The target was peptide methionine sulfoxide reductase from Actinomycetes.

Target sequence: MGVRSASLSALVERIPEGWTRAIYNGRTYGLARTTRADGKSTTIFAEELGGTDLISANVYLTVAAEHLRACEMPAAKVLAFLRAWTPA

Starting nanobody, numbered sequentially along the chain: QVQLVESGGGLVQAGGSLRLSCAASGRTFIRIYEGWFRQAPGKEREFVAVVAGSRGSTDYAHSVKGRFTISRDNAKNTVYLQMNSLKPEDTAVYYCAVVDLGPYGNAERYWGQGTQVTVSS

The predicted pose of the binder on its target:
Amino acid sequence: MGVRSASLSALVERIPEGWTRAIYNGRTYGLARTTRADGKSTTIFAEELGGTDLISANVYLTVAAEHLRACEMPAAKVLAFLRAWTPA
Amino acid sequence: QVQLVESGGGLVQAGGSLRLSCAASGRTFIRIYEGWFRQAPGKEREFVAVVAGSRGSTDYAHSVKGRFTISRDNAKNTVYLQMNSLKPEDTAVYYCAVVDLGPYGNAERYWGQGTQVTVSS
Repeated sequence: MGVRSASLSALVERIPEGWTRAIYNGRTYGLARTTRADGKSTTIFAEELGGTDLISANVYLTVAAEHLRACEMPAAKVLAFLRAWTPA
Repeated sequence: QVQLVESGGGLVQAGGSLRLSCAASGRTFIRIYEGWFRQAPGKEREFVAVVAGSRGSTDYAHSVKGRFTISRDNAKNTVYLQMNSLKPEDTAVYYCAVVDLGPYGNAERYWGQGTQVTVSS
């Protein structure tokens, strides 16, 4: 299942560069966004504070679109987190 | 592989200060964030402080905010935790942790061996 580029770009832009505390499904996560030096890729990593859940993915910008590549997890899991997290 | 070595722990009276250091060695590709966790006897390991990204954004557990300061020296590949106004409840083994992007595109978590901090009343 693919992710449409305009929607993905908006989801990534919600995340502050660096680290922020996030709430998702009533649990607290540390959410990190790291834009690489080329400006064309972004690493997203979140971990449940006091638990074991992880979100790990990369977002790549191409000429036509941004693409989500989830790391050892379904893309749907990452997208659910990206759509629903709120600032703590 | 990344290796982390903590130092600077010890015994200190309540109200005192300590500075922890975490020296990192080994190959890394992209450092996502680095920070400190602690574990008191009979308790689960808990988050203390983090520094992340090229801009060095920071965050702290509520229990230490205003008393502890995390910083890093990229030239020395070292992260520091300055601990002021220490309380007996800060007594714990303090662990340095880093999360790096691995060679297969997944995040990899590394831990140090821990350094004991004991705050006497």

All structures and changes in binding described here came from computation, not from experiment.

The first step made the edit S57Y in the nanobody's CDR2, where serine only grazed the target's W19. Predicted affinity was essentially unchanged. The tyrosine rested against W19, and the binder's N106 settled against the target's C71, but these contacts apparently added little. The starting design remained the parent, the design on which the next edit was made.

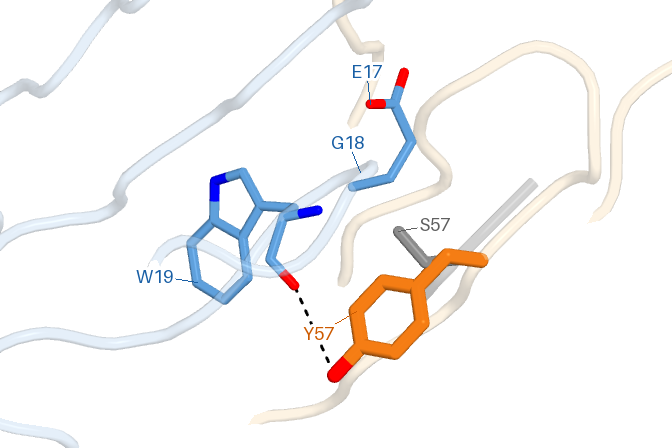
S57Y beside the target's E17, G18 and W19, with the old side chain in gray, the new one in orange and target residues in blue. The close-ups each come from a single predicted structure, whose polar contacts are dashed; some don't hold up in repeat predictions, and the text doesn't count them.

The second step tried D59M, also in CDR2. The aspartate lay against the target's W19 and formed a salt bridge with its R21. The modelled interface neither improved nor deteriorated, and the parent was kept. Methionine preserved the W19 contact without the salt bridge, which suggested that the charge was dispensable as long as a side chain still covered the tryptophan.

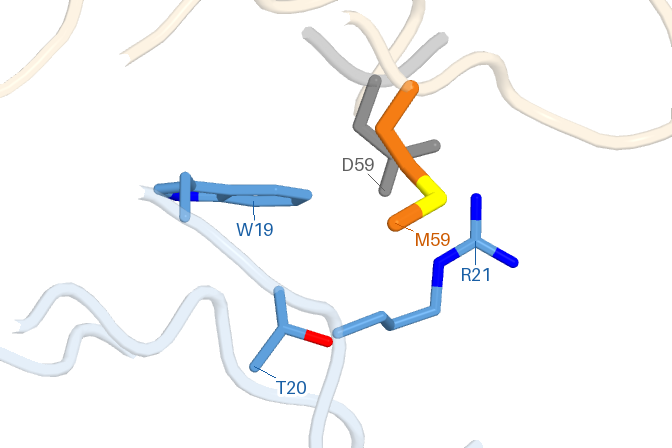
D59M with the target's W19, T20 and R21.

In CDR3, N106S shortened an asparagine that made only glancing contact with the target's C71. Predicted affinity stayed about level. Serine sat more fully against C71, but exchanging one small polar residue for another seemed to matter little here, and the edit was dropped.

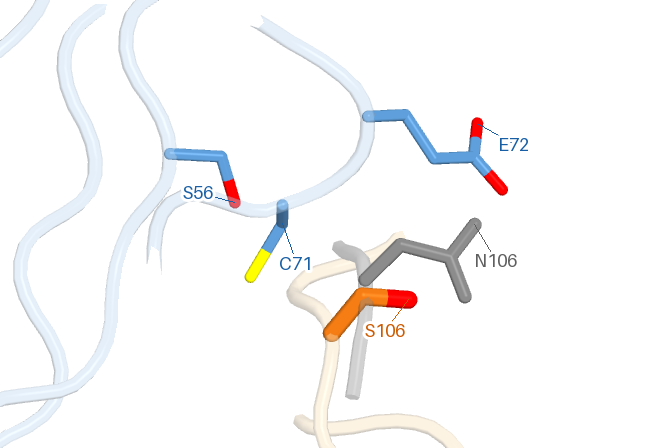
N106S with the target's S56, C71 and E72.

The next step, A52F, replaced a CDR2 alanine whose methyl group touched the target's W19. Predicted affinity increased greatly. The phenylalanine lay across both W19 and the neighboring G18, while the binder's R109 gained contact with the target's F45. Glycine has no side chain and leaves its backbone accessible to a flat ring, so phenylalanine probably covered a surface that alanine could not reach. This design became the parent.

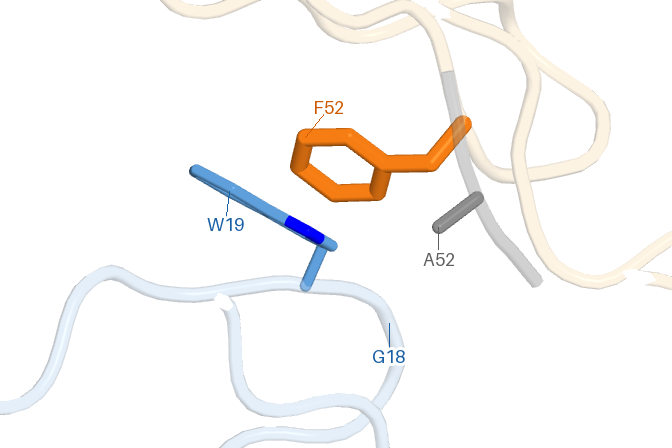
A52F with the target's G18 and W19.

R109K altered a CDR3 arginine that leaned on the target's F45 and formed a salt bridge with its E47. There was no appreciable change in the modelled interface, so arginine stayed. Lysine retained the F45 contact and the salt bridge, and also lay along E47. Either residue could apparently supply a long hydrocarbon stem for the ring and a positive tip for the carboxylate.

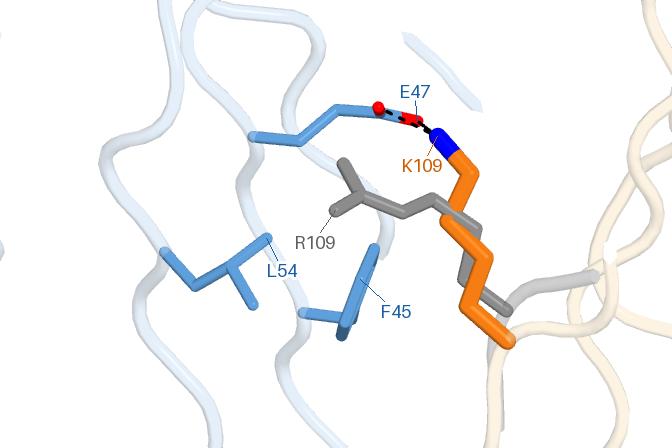
R109K with the target's F45, E47 and L54.

The following step made L101I in CDR3, where leucine rested on the target's T43. The modelled interface improved. Isoleucine kept that contact and also reached the target's T34 and R36. Because the two residues are isomers, the gain probably came from shape: branching at the beta carbon may have spread the same nonpolar bulk more effectively over the threonines and the arginine stem. The design carrying A52F + L101I became the parent.

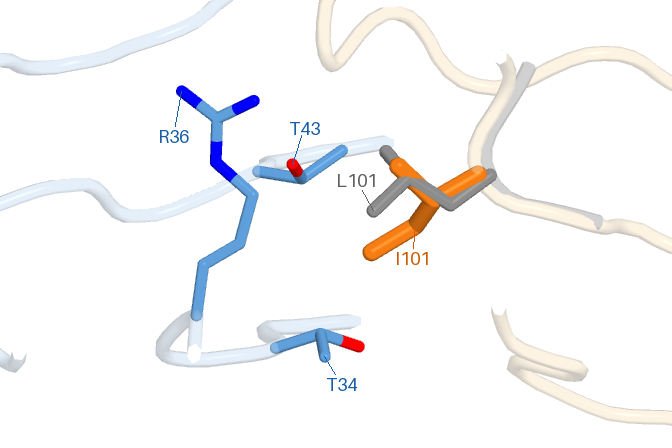
L101I with the target's T34, R36 and T43.

V99A trimmed a CDR3 valine that sat against the target's F45. Predicted affinity decreased sharply, and the edit was rejected. Alanine still touched F45, and the binder's R109 gained packing against E47. However, the binder's Y33 lost contact with the target's A32, and its framework residue F47 lost a backbone hydrogen bond to the target's L49. These wider changes suggested that the valine helped seat the surrounding interface.

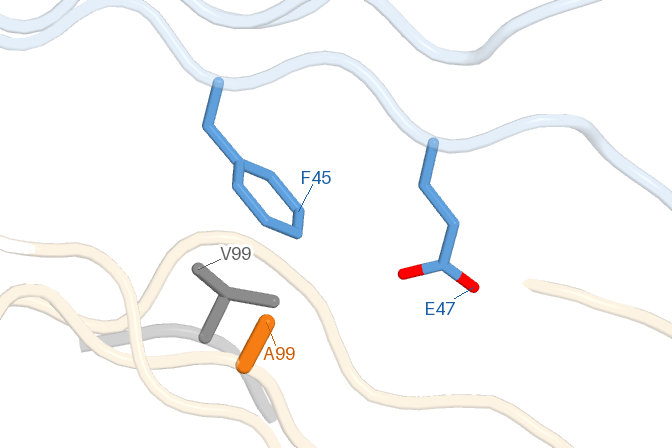
V99A with the target's F45 and E47.

With D59E, the binder aspartate that touched the target's W19 and paired with R21 was lengthened by a methylene group. Predicted affinity held steady. Glutamate preserved both interactions, and the binder's R109 picked up a contact with the target's L54. As with methionine, the site seemed to accept a longer side chain without rewarding it, and the parent was unchanged.

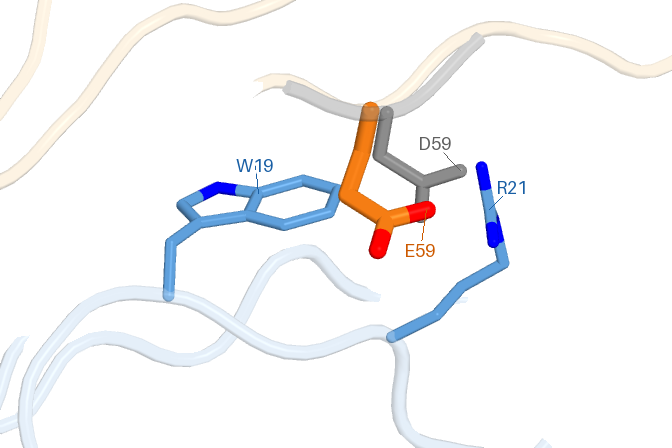
D59E with the target's W19 and R21.

F52A then restored the original alanine in CDR2, removing the ring that lay over the target's G18 and W19. The modelled interface deteriorated. Alanine touched W19 but not G18, and the binder's G105 lost its backbone hydrogen bond to the target's T43. The reversal supported the inference that the ring's broader coverage was useful, now with I101 present as well. Phenylalanine was retained.

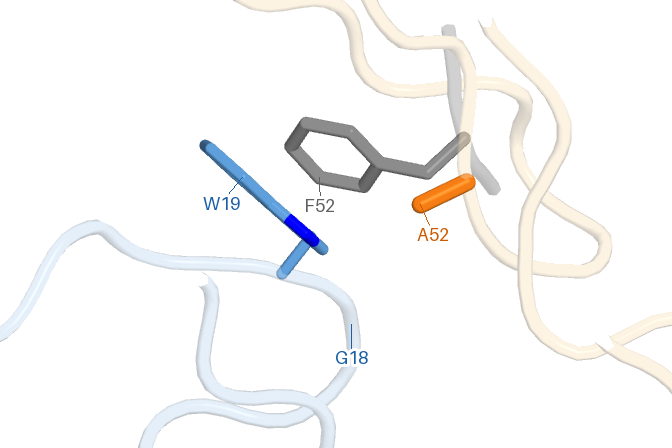
F52A with the target's G18 and W19.

In the next step, V99Y put a large aromatic residue in place of the binder valine next to the target's F45. The result was a large decrease in predicted affinity, and the edit was discarded. The complex could not be modelled reliably, so no new contacts could be assigned. Tyrosine may simply have been too bulky for the space that valine occupied.

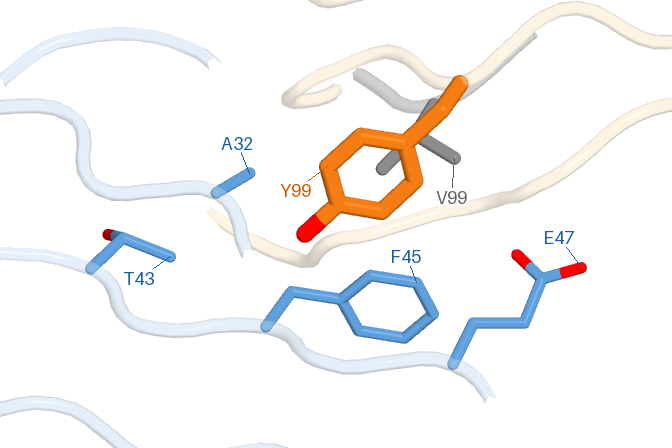
V99Y with the target's A32, T43, F45 and E47.

V99I added just a methylene group to the same valine, keeping beta branching beside the target's F45. The modelled interface deteriorated severely. Isoleucine still touched F45, so the contacts did not explain the loss. With smaller and larger replacements both faring badly, the likeliest reading was a site closely matched to valine, which stayed in the parent.

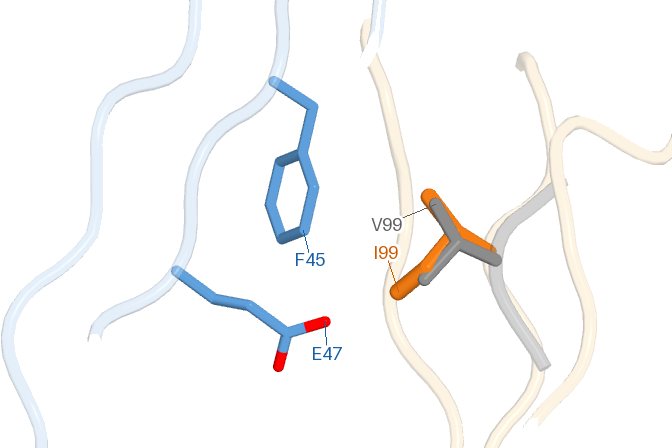
V99I with the target's F45 and E47.

D59G removed the CDR2 side chain that met the target's W19 and R21. Predicted affinity fell steeply, and the edit was not kept. No dependable binding arrangement emerged. Loss of charge alone was an unlikely cause, since methionine had been tolerated in the starting design. Glycine may instead have left W19 uncovered or made the binder's backbone too flexible.

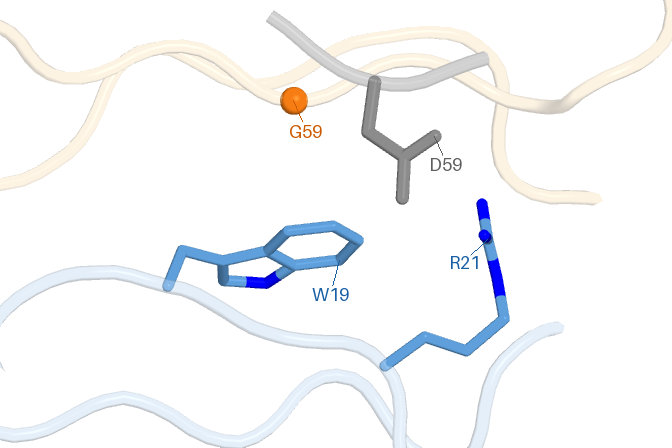
D59G with the target's W19 and R21.

Back in CDR3, R109N substituted a short, neutral amide for the arginine that spanned the target's F45 and E47. A marked deterioration of the modelled interface followed, and the parent stood. The placement of the nanobody became uncertain. Asparagine lacks both the reach and the positive charge shared by arginine and lysine, and either deficit could have been responsible.

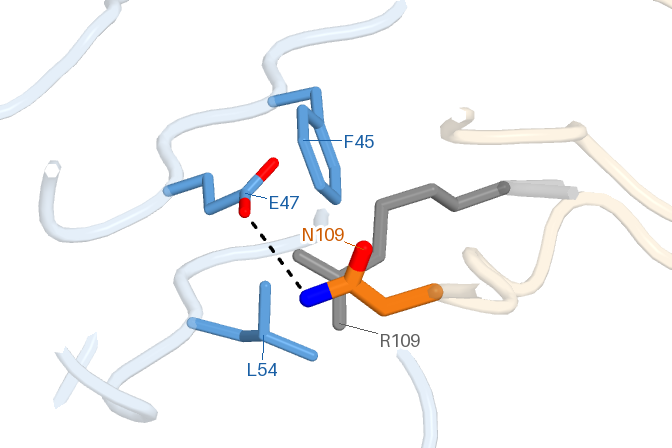
R109N with the target's F45, E47 and L54.

N106Y enlarged the CDR3 asparagine, which in this parent rested against the target's C71. Predicted affinity was much the same as before. Tyrosine reached the target's A57 and N58 as well as C71, yet the added contact brought no evident benefit and the edit was set aside. Since serine had also made little difference, this position appeared permissive.

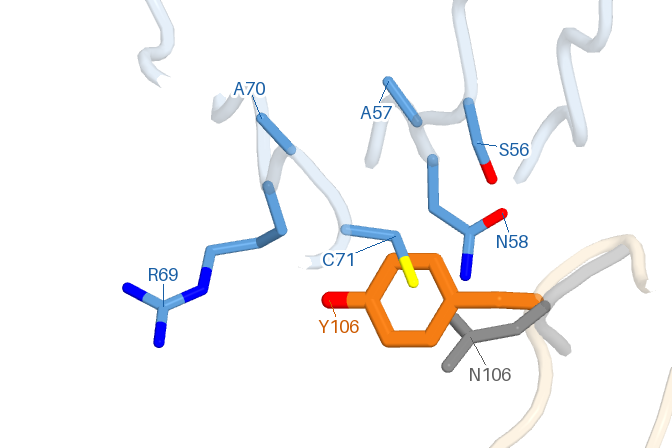
N106Y with the target's S56, A57, N58, R69, A70 and C71.

The adjacent edit G105R introduced a long, charged side chain at a CDR3 glycine whose backbone was hydrogen bonded to the target's T43. Predicted affinity decreased, so glycine was kept. The backbone bond now went to the target's N58, and the binder's E44 gained contact with the target's G50. The new arginine lay against the target's R36, bringing like charges together. Repulsion was a plausible cause, although losing glycine's backbone freedom may also have contributed.

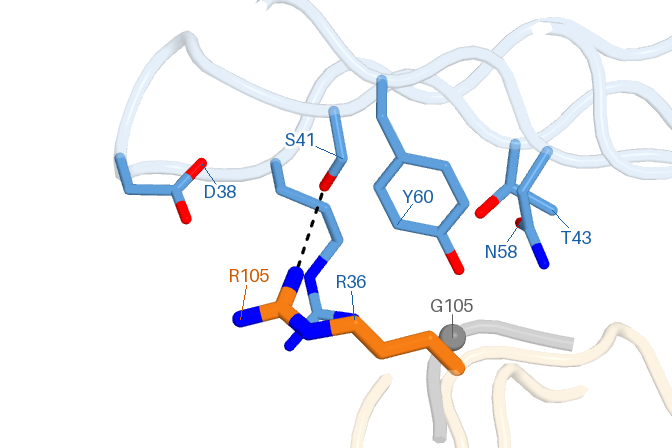
G105R with the target's R36, D38, S41, T43, N58 and Y60.

Y33K changed a CDR1 tyrosine that nestled among the target's W19, A32 and F45 and formed a hydrogen bond with its E47. The modelled interface deteriorated greatly, and the edit was rejected. Lysine formed a salt bridge with E47 but lost the ring's packing contacts, and the binder's F47 no longer touched W19. A charge pair apparently could not replace what tyrosine supplied in this largely nonpolar site.

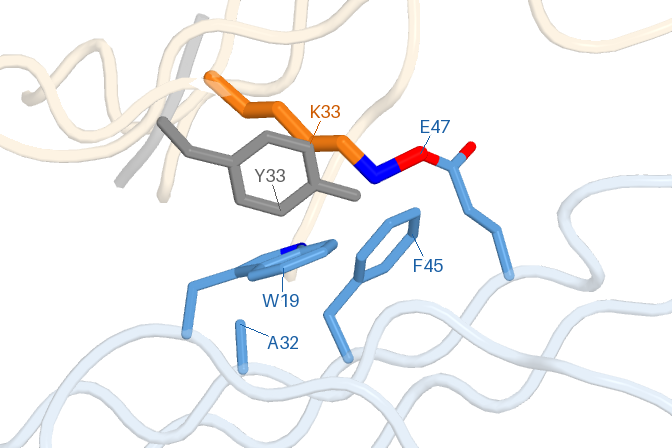
Y33K with the target's W19, A32, F45 and E47.

Y33F removed only the hydroxyl that bonded to the target's E47, preserving the ring that had touched W19, A32 and F45. Predicted affinity dropped substantially, and tyrosine stayed. The model gave no trustworthy placement for this variant. Taken with the lysine result, the loss suggested that the site needed an aromatic ring and a hydrogen bond donor in the same residue.

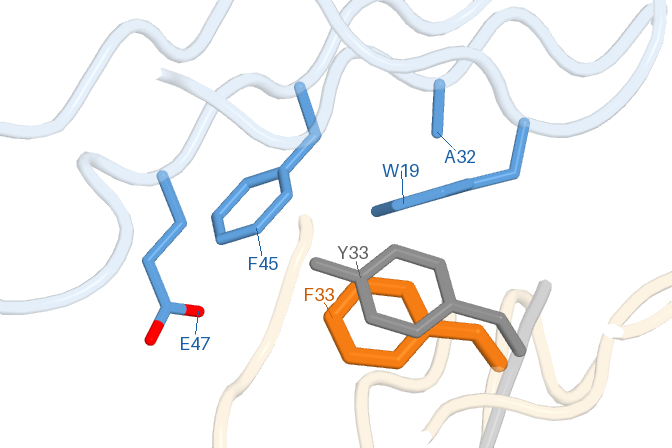
Y33F with the target's W19, A32, F45 and E47.

I101P placed proline at the CDR3 position where isoleucine touched the target's T34, R36 and T43. The modelled interface deteriorated sharply, and the edit was not carried forward. Proline made no consistent contact with the target. Its ring folds back onto the backbone, so it probably lacked the reach of leucine or isoleucine and may also have distorted the loop.

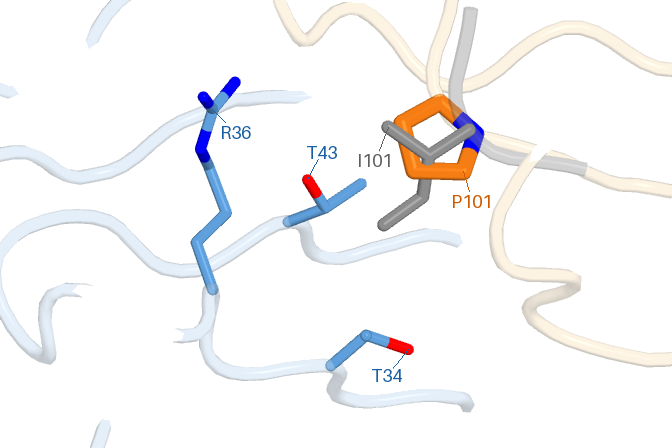
I101P with the target's T34, R36 and T43.

The best design overall carried A52F + L101I. Its predicted affinity was far higher than that of the starting nanobody, and its interface was modelled with confidence.

Final sequence: QVQLVESGGGLVQAGGSLRLSCAASGRTFIRIYEGWFRQAPGKEREFVAVVFGSRGSTDYAHSVKGRFTISRDNAKNTVYLQMNSLKPEDTAVYYCAVVDIGPYGNAERYWGQGTQVTVSS

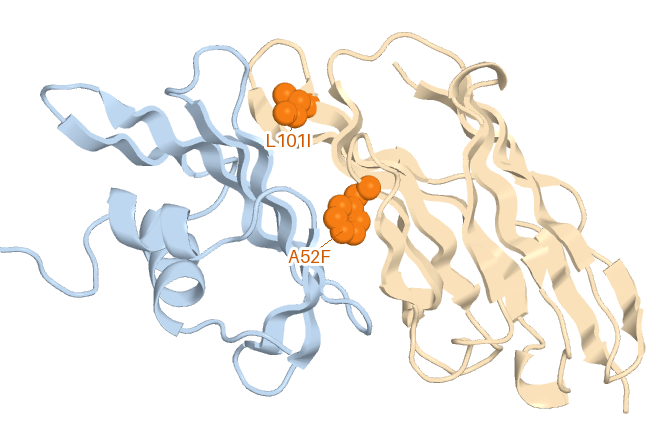
The final complex, with the target in pale blue, the binder in pale orange and the side chains that differ from the start as orange spheres.

The predictions favored a binder that covered the target's exposed aromatic residues, W19 and F45, with closely fitting side chains. Around W19, the binder supplied Y33, F47, V50, F52 and D59. An aromatic ring at position 52 was preferred to alanine, probably because it extended over G18. Position 59 accepted aspartate, glutamate or methionine, so a side chain seemed to matter more than the salt bridge to R21.

Around the target's F45, the binder supplied Y33, V99, A107 and R109. The predictions favored tyrosine at 33, whose ring bridged W19 and F45 while its hydroxyl reached E47. They also favored valine at 99 and a long, positive residue, arginine or lysine, at 109. At binder position 101, isoleucine best suited the patch formed by T34, R36 and T43. Framework contacts with the target's L49 and backbone hydrogen bonds to R21, T43, L49 and R69 helped complete the modelled interface.

The changes to avoid, by these predictions, were losing the ring or hydroxyl at binder position 33, resizing V99, and placing glycine at 59, proline at 101 or a short neutral residue at 109. Arginine at 105, beside the target's R36, was also disfavored. Tyrosine at 57 or 106 added contact without increasing predicted affinity, so extra bulk appeared useful only where it suited the target's surface.